# A minibinder against a phosphonate transporter

Our target is a phosphonate transporter from Pseudomonadota, possibly just one domain of it.

Target sequence: MDVLSTDSLPRFTDADLLDRLLTLPPEARDALDFGVIGFDRSTHVVQYNAYESRAARLDPTRVLGQHVFIEVAPCMNNYLVAQRFETAGLEGRPLDETVPYVLTFRMRPTPVQLRLLARPGAAVSYVLVQRPQDAA

Starting binder: GKEKLKKIFKIIIKILKELIDFAEKKIKESKDESEKKKKQKLSALNQMREALDFLEENPDKLSIKDLEELLEAIVAMFIELIVKNQ

Predicted complex (target, then binder):
């Protein structure tokens, strides 16, 4: 029973973030202060948290089961994001890379940090989206 | 001040577009990369161009700070694509 635990929610920069995300319940995933897009081995979305749903203005019911890089985030279907997952998978190696990025699909250009997480044998791979906190 | 900064940003946008055009040309002329890899690199450059087009077409839609942050992100993307992945 972890309901009474004082454990904090995962942070975008946690070193063990993939392991934590793989076991995080949906309610805790929805409480994170960064976007979570989790996709399965066929590259279809299986997790889409509340933060990302609000920020991207996409209802999870329209996102779940869709292809992450063709239907949900086509602005990431390129050498900087989608190709990194493909290359890591072909080479049988884990992926944990944070890249500066600009989101353009369905919204005005928005600077973000993307954290790309994958590991051989894991059922879910992740694109995590950290948006600027400062509204200036 | 604010008008001077906007002129500087307009120059930066033009320079970045020229750098993107040059990188695009070099990728298209490359004989060392597969057509799939070229297409994916060109797609990333086009996304950077789309962001720059937005800034050029909407000069008053963003604060100076937001404009700076967006331009810094575009430069970082360019470096990641062209410099780090040579």
């Amino acid at each position: 029973m972890d309901v009474l635990s004082t454990d904090s929610l995962p942070r975008f920069t946690d070193a063990d973030l993939l392991d934590r995300l793989l076991t995080l319940p949906p309610e805790a995933r929805d409480a994170l202060d960064f976007g979570v897009i989790g996709f399965d081995r066929s590259t279809h979305v299986v997790q889409y948290n509340a933060y990302e749903s609000r920020a991207a203005r996409l209802d999870p019911t329209r996102v779940l089961g869709q292809h992450v890089f063709i239907e949900v985030a086509p602005c990431m279907n390129n050498y900087l994001v989608a190709q990194r997952f493909e290359t890591a998978g072909l080479e049988g190696r884990p992926l944990d890379e944070t890249v500066p990025y600009v989101l353009t699909f369905r919204m005005r250009p928005t600077p973000v940090q993307l954290r790309l997480l994958a590991r051989p044998g894991a059922a879910v791979s992740y694109v995590l989206v950290q948006r600027p906190q400062d509204a200036a | 001040g604010k008008e001077k900064l906007k002129k500087i940003f307009k120059i930066i946008i033009k320079i970045l577009k020229e750098l993107i055009d040059f990188a695009e040309k070099k990728i298209k002329e490359s004989k060392d990369e597969s057509e799939k890899k070229k297409k994916q690199k060109l797609s990333a450059l086009n996304q950077m161009r789309e962001a720059l087009d937005f800034l050029e077409e909407n000069p008053d839609k963003l604060s100076i700070k937001d404009l700076e942050e967006l331009l810094e992100a575009i430069v970082a993307m360019f470096i990641e694509l062209i410099v780090k992945n040579q």

Every structure and every effect on binding here comes from computation, and none has been observed.

## Around the target's V102 and Y79

Our first candidate is I74K/A76S, and what happens to predicted binding is that it drops sharply. In the parent sequence, our best design so far, both residues lie on the third helix: I74 grazes the target's V102 and A76 rests on its P100. Afterwards, the binder cannot be placed with confidence. Perhaps polar groups suit this greasy surface poorly, but we cannot tell which substitution matters.

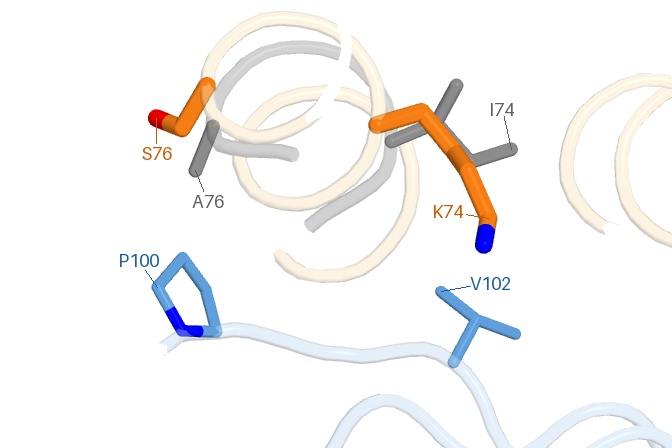
I74K/A76S near the target's P100 and V102, with old side chains gray, new ones orange and target residues blue. Throughout, dashed lines are the polar contacts of just the one model drawn; the description keeps to bonds found in a majority of the models.

For this binder, K41W/Q47I/F54I, all on the second helix, is predicted to hinder binding badly. Q47 hydrogen-bonds to the target's Y101 and V102 backbone; isoleucine can do neither and keeps only a contact with the target's C75. W41 hardly reaches the target's Y79, where lysine lay snugly, and I54 trades the target's R108 for M107. The lost hydrogen bonds are one plausible cause.

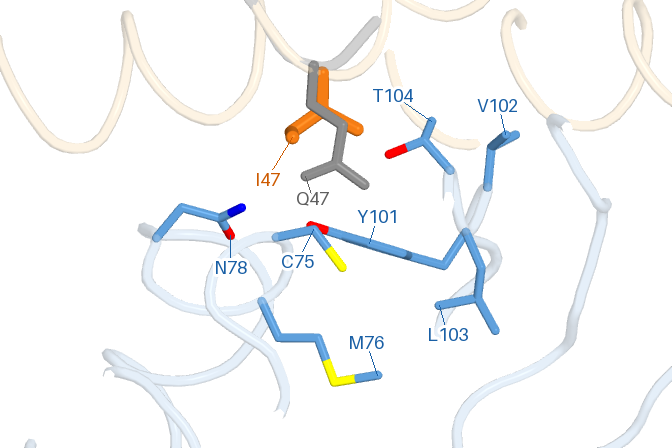
Q47I among the target's C75, Y101, V102 and T104.

With K37Y/A73S, we expect a binder on par with the parent sequence. Tyrosine keeps the lysine's contact with the target's Y79 and adds Q83, while serine sits against the target's P111 as alanine did. The extra contact brings no evident gain, so the parent sequence stays.

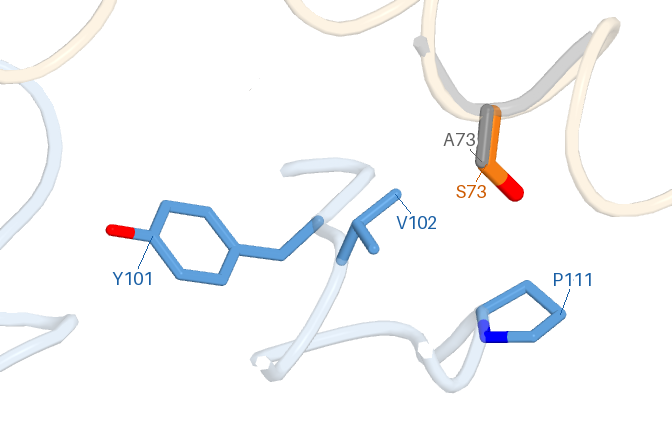
A73S with the target's Y101, V102 and P111.

Should A44T/L70W be adopted, the model says the target will be held far more weakly. A44 fits against the target's N78 and L80, but threonine retains only L80. Tryptophan at 70 keeps the target's P109 and P111 while losing V102, and other third-helix contacts disappear. Both replacements are larger, so crowding may be prying the surfaces apart.

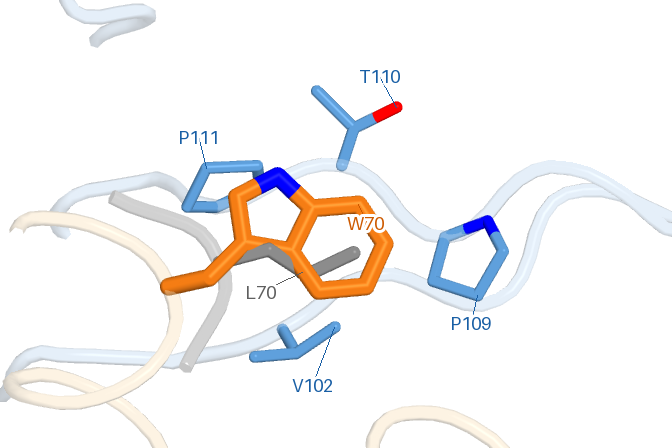
L70W beside the target's V102, P109 and P111.

The predicted effect of K37Q/Q40A/F54Y is neutral. Q37 still touches the target's Y79, and Y54 still covers its R108 and P109. Alanine at 40 gives up the target's N78 and Q83 but preserves the hydrogen bond to Y79. That bond runs from backbone to backbone, which may explain why trimming the side chain is tolerated.

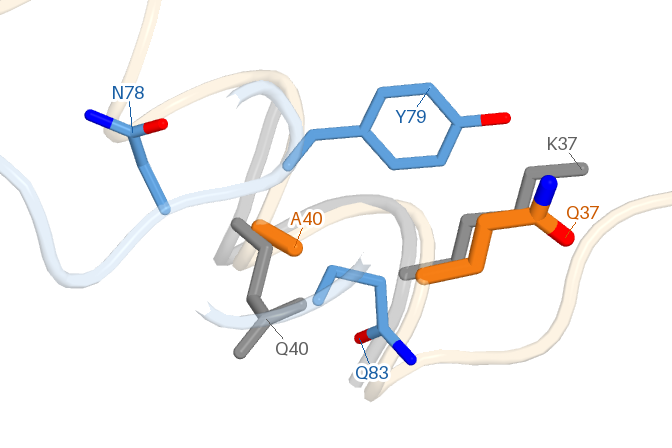
Q40A and K37Q with the target's N78, Y79 and Q83.

## The target's L80 and the P109 loop

Next comes A44D/E80L, and computed binding falls steeply. Aspartate at 44 holds no steady contact, where alanine met the target's N78 and L80. The binder's E80 had touched the target's L80 and V99 and formed a salt bridge with its R84; leucine merely brushes the target's Y79. The backbone bond from binder position 40 also goes. A charge beside the target's L80 could be costly, though either substitution may be responsible.

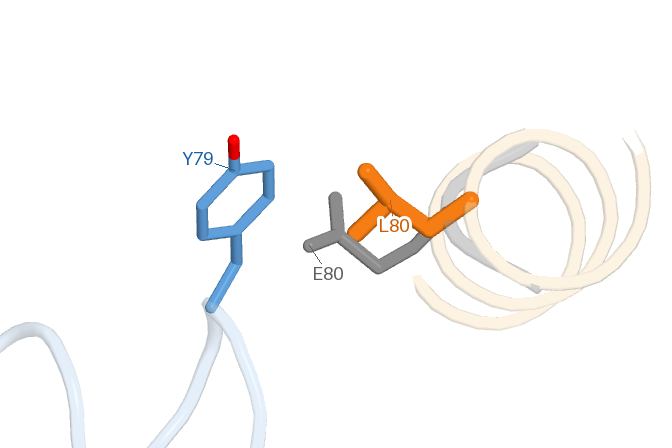
E80L near the target's Y79, with the old binder superimposed on the new pose.

For this binder, S43N/Q47H/D66Y is predicted to help binding. N43 settles against the target's N78, which serine hardly reached. H47 loses the hydrogen bond to the target's Y101 but keeps the one to the V102 backbone, and its ring lies against C75, Y101 and T104. Y66, replacing an aspartate with no steady contact, meets the target's R108 and P109 and hydrogen-bonds to the P109 backbone. The broader fit probably helps, though no substitution earns the credit alone. All three enter the parent sequence.

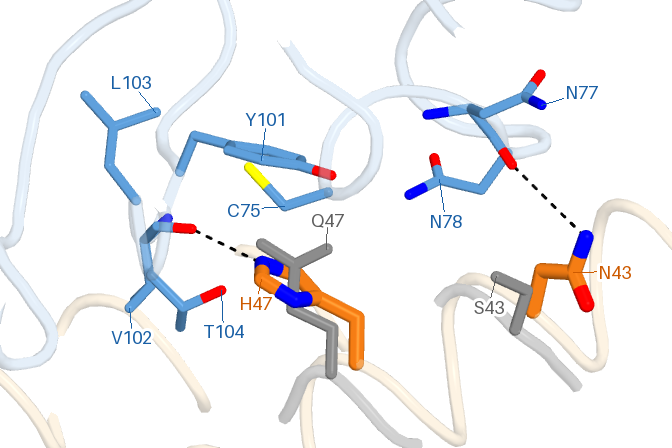
Q47H and S43N with the target's C75, N77, N78, Y101, V102 and T104.

The Y66F/E80K candidate is modelled as about level with this new parent sequence. Phenylalanine keeps the target's R108 but, lacking a hydroxyl, loses the bond to its P109. Lysine at 80 puts a like charge near the target's R84, yet finds a salt bridge with its E97. With both charges nearby, this spot can apparently accommodate either sign. We keep neither substitution.

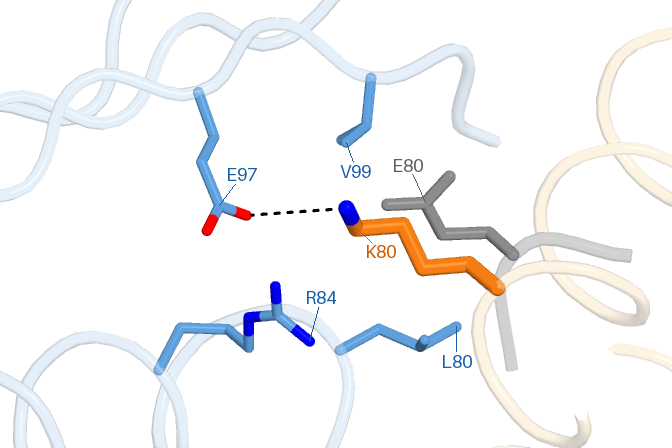
E80K among the target's L80, R84, E97 and V99.

## The target's N77 to E86 stretch

Should Q40Y/M77D be adopted, we expect the target to be held more weakly. Tyrosine actually extends the glutamine's contacts, adding the target's A82 and Q83 and a hydrogen bond to its N77. However, the binder's M77 lay across the target's L80, Y101 and V102, and the shorter aspartate loses V102. Putting a charge on that nonpolar patch may outweigh anything the tyrosine offers.

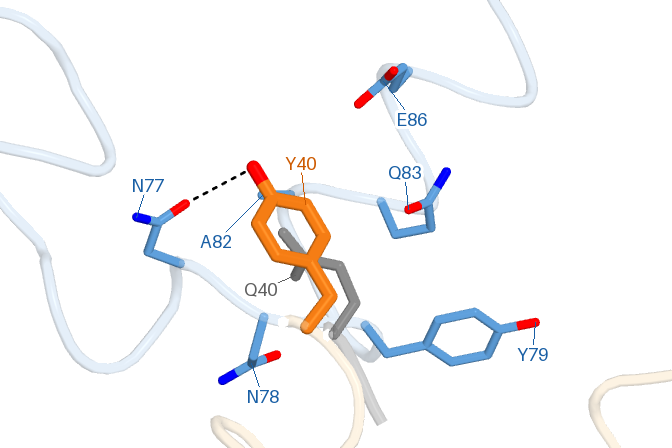
Q40Y with the target's N77, N78, Y79, A82 and Q83.

The effect of Q40M/K84L is predicted to be favorable. Methionine preserves the backbone bond to the target's Y79 and spreads along N77, N78, Y79 and Q83. The binder's K84 had no steady partner, whereas leucine nestles against the target's Y79 and R84. We can infer that nonpolar side chains suit the surroundings of this aromatic ring, without knowing which contributes more. Both are carried forward.

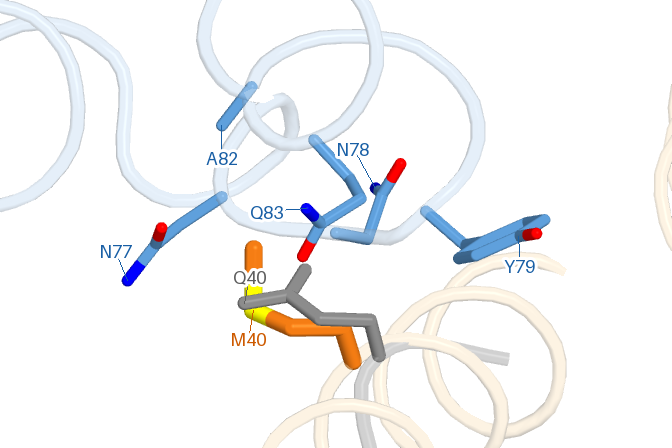
Q40M alongside the target's N77, N78, Y79 and Q83.

With D53N/V75I, what happens to modelled binding is that it stays put. Neither binder position makes steady contact with the target, before or after, so these conservative substitutions seem to have little to act on.

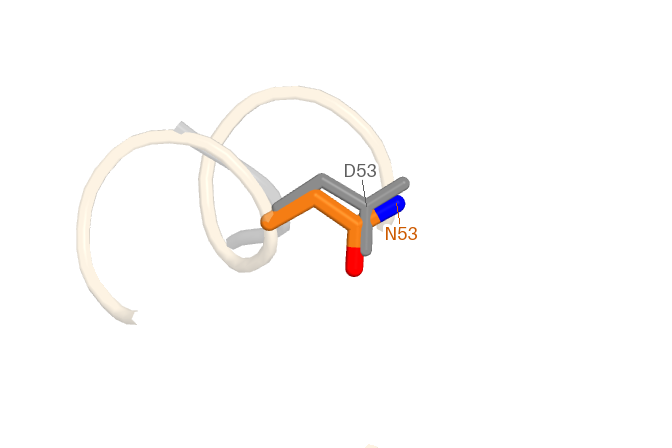
D53N, with no target residue near enough to be drawn.

For this binder, K36F/E80F is expected to hinder binding severely. Two salt bridges vanish, from K36 to the target's E86 and from E80 to its R84, and neither phenylalanine finds a steady contact. Even the distant F54 and Y66 let go of the target's R108. Greasy rings may be poor replacements at these charged sites, unsettling the whole pose.

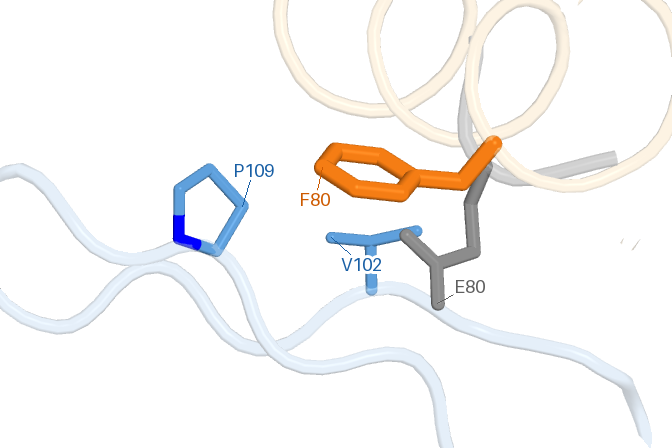
E80F with the target's V102 and P109, the old binder overlaid on the new pose.

## The target's prolines and the rim of the interface

The candidate carrying K2D/K36H/L70T is predicted to bind much like the parent sequence. Position 2, on the first helix, makes no steady contact either way. H36 replaces the salt bridge with hydrogen bonds to the target's Q83 and E86, so a polar partner seems sufficient there. Threonine at 70 keeps the target's V102 and releases both P109 and P111, with little apparent cost.

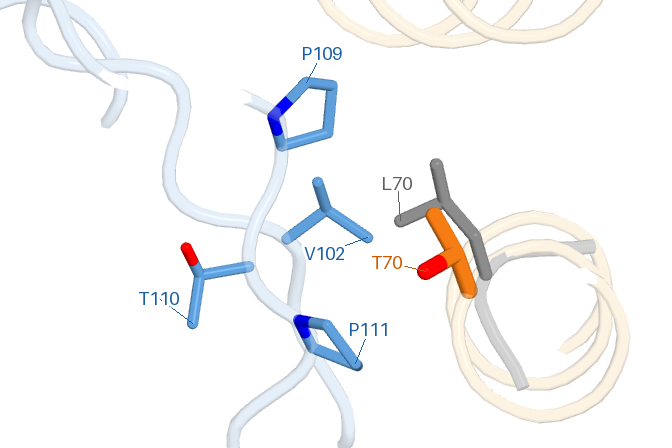
L70T near the target's V102, P109 and P111.

Should K37F/L70M/L81M be adopted, the target is expected to be held about equally tightly. Each methionine reproduces its leucine's contacts: M70 with the target's V102, P109 and P111, and M81 with its Y79 and L80. F37 shifts from the target's Y79 to Q83. Flexible nonpolar chains seem to serve as well as leucine here.

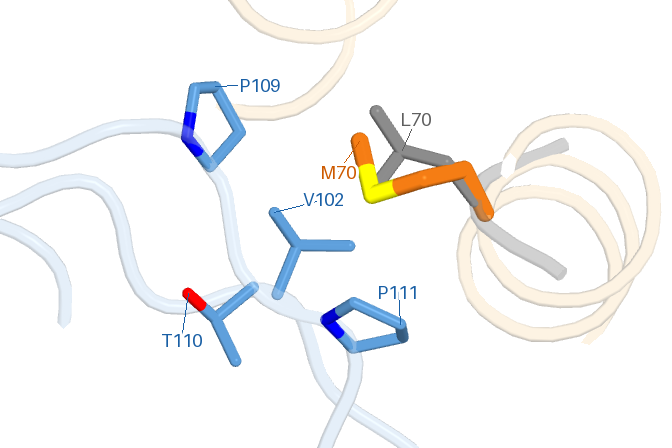
L70M against the target's V102, P109 and P111.

The computed effect of K37D/Y66K/E80S is neutral. D37 still touches the target's Y79 despite the reversed charge. K66 abandons the target's R108 and P109 for P111, while the binder's K61 picks up a backbone bond to R108. Serine at 80 only skims the target's L80 and R84. So neither that salt bridge nor the ring at 66 looks essential.

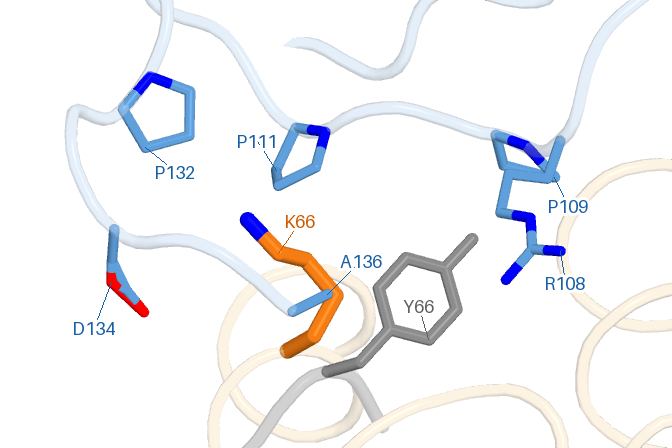
Y66K with the target's R108, P109 and P111.

## Across the target's Y101 and R108

Now take K37E/H47D/V75I, with which predicted binding goes down. E37 still meets the target's Y79, and I75 remains out of contact. Aspartate at 47 loses the hydrogen bond to the target's V102 backbone and the contact with Y101, only grazing C75, N78 and T104. The binder's L84 also disengages. Since V75I and an acid at 37 both appeared in neutral candidates, H47D is the likeliest cause: aspartate is short and cannot ordinarily donate a hydrogen bond.

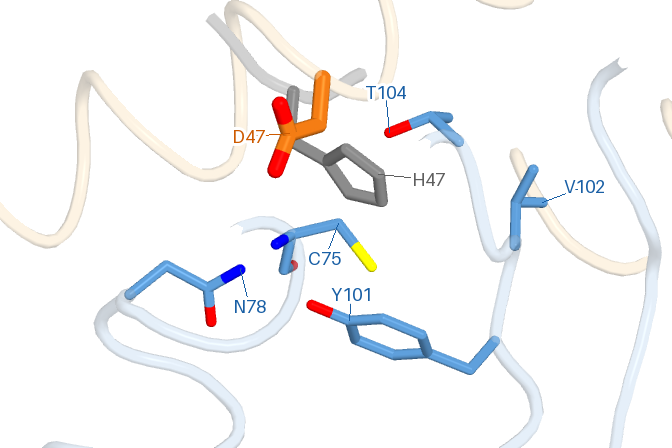
H47D among the target's C75, N78, Y101, V102 and T104.

For this binder, K37F/F54I is predicted to be binding-neutral. F37 touches the target's Y79 and Q83, while I54 keeps its P109 and gives up R108. That suggests F54I was not the main problem in K41W/Q47I/F54I, although the parent sequence has since changed.

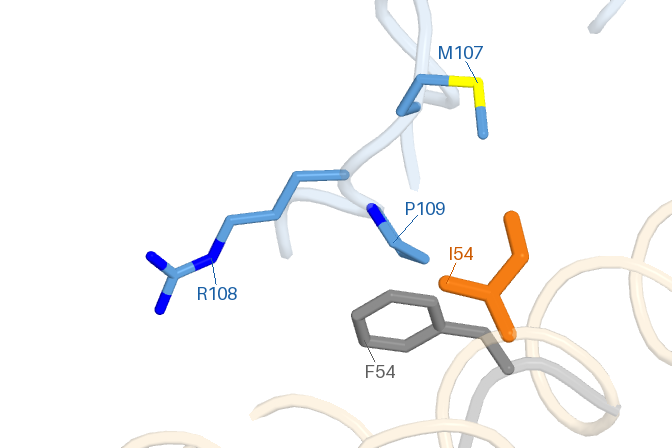
F54I beside the target's M107, R108 and P109.

With A44I/L84N, we expect a looser binder than the parent sequence. Isoleucine retains the alanine's contacts with the target's N78 and L80 and adds Y101, but the binder's L70 slips off the target's P111. Asparagine at 84 makes a backbone hydrogen bond to the target's Y79 while losing the leucine's packing against Y79 and R84. Crowding at 44, lost nonpolar contact at 84, or both could explain the decline.

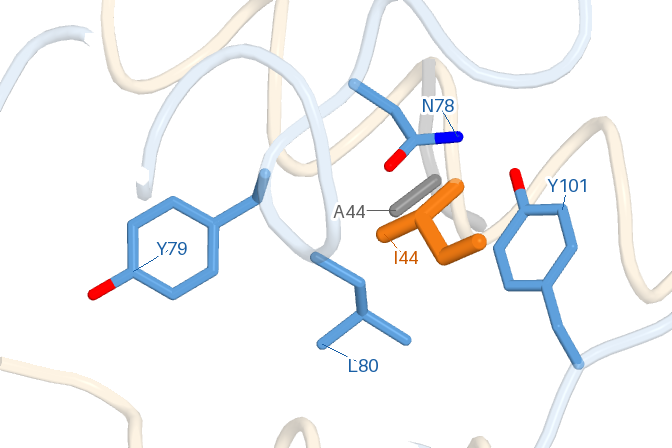
A44I with the target's N78, Y79, L80 and Y101.

## What this target wants

The best design carries Q40M/S43N/Q47H/D66Y/K84L. Its modelled interface is confident, and it is predicted to bind far better than the starting binder.

Final binder: GKEKLKKIFKIIIKILKELIDFAEKKIKESKDESEKKKKMKLNALNHMREALDFLEENPDKLSIKYLEELLEAIVAMFIELIVLNQ

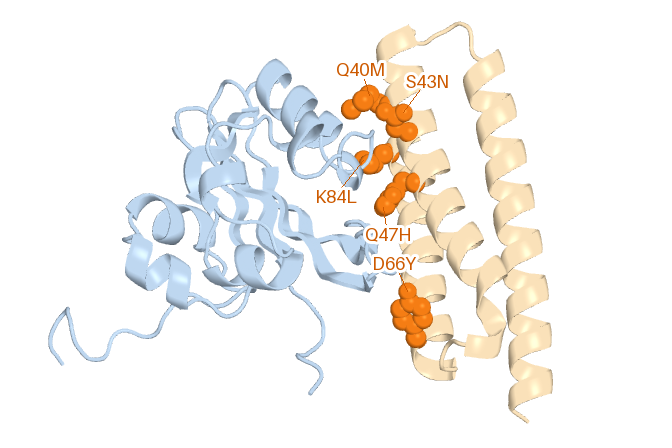
The whole final complex, with the target pale blue, the binder pale orange and side chains that differ from the start as orange spheres.

The predictions favor a binder whose second and third helices cover the target from Y79 and L80, across Y101 and V102, to P109. Around the target's Y79 and L80, they favor nonpolar binder side chains: methionine at 40 and 77, leucine or methionine at 81, and leucine at 84. Binder position 47 does best with a hydrogen-bond donor that reaches the target's V102 backbone, as histidine and glutamine do. Position 44 appears to need something as small as alanine, and N43 adds a polar contact with the target's N77 backbone.

The binder's edges are more forgiving. Position 37 accepts varied chemistry, 54 and 66 need not be aromatic, and 70 takes leucine, methionine or threonine. Positions 36 and 80 fare best when polar, with or without a salt bridge.

The predictions argue against enlarging binder position 44, isoleucine or aspartate at 47, a charge at 77, tryptophan at 41 or 70, greasy residues at 36 and 80, and the pair I74K/A76S. Every candidate combined substitutions, so each of these preferences remains an inference.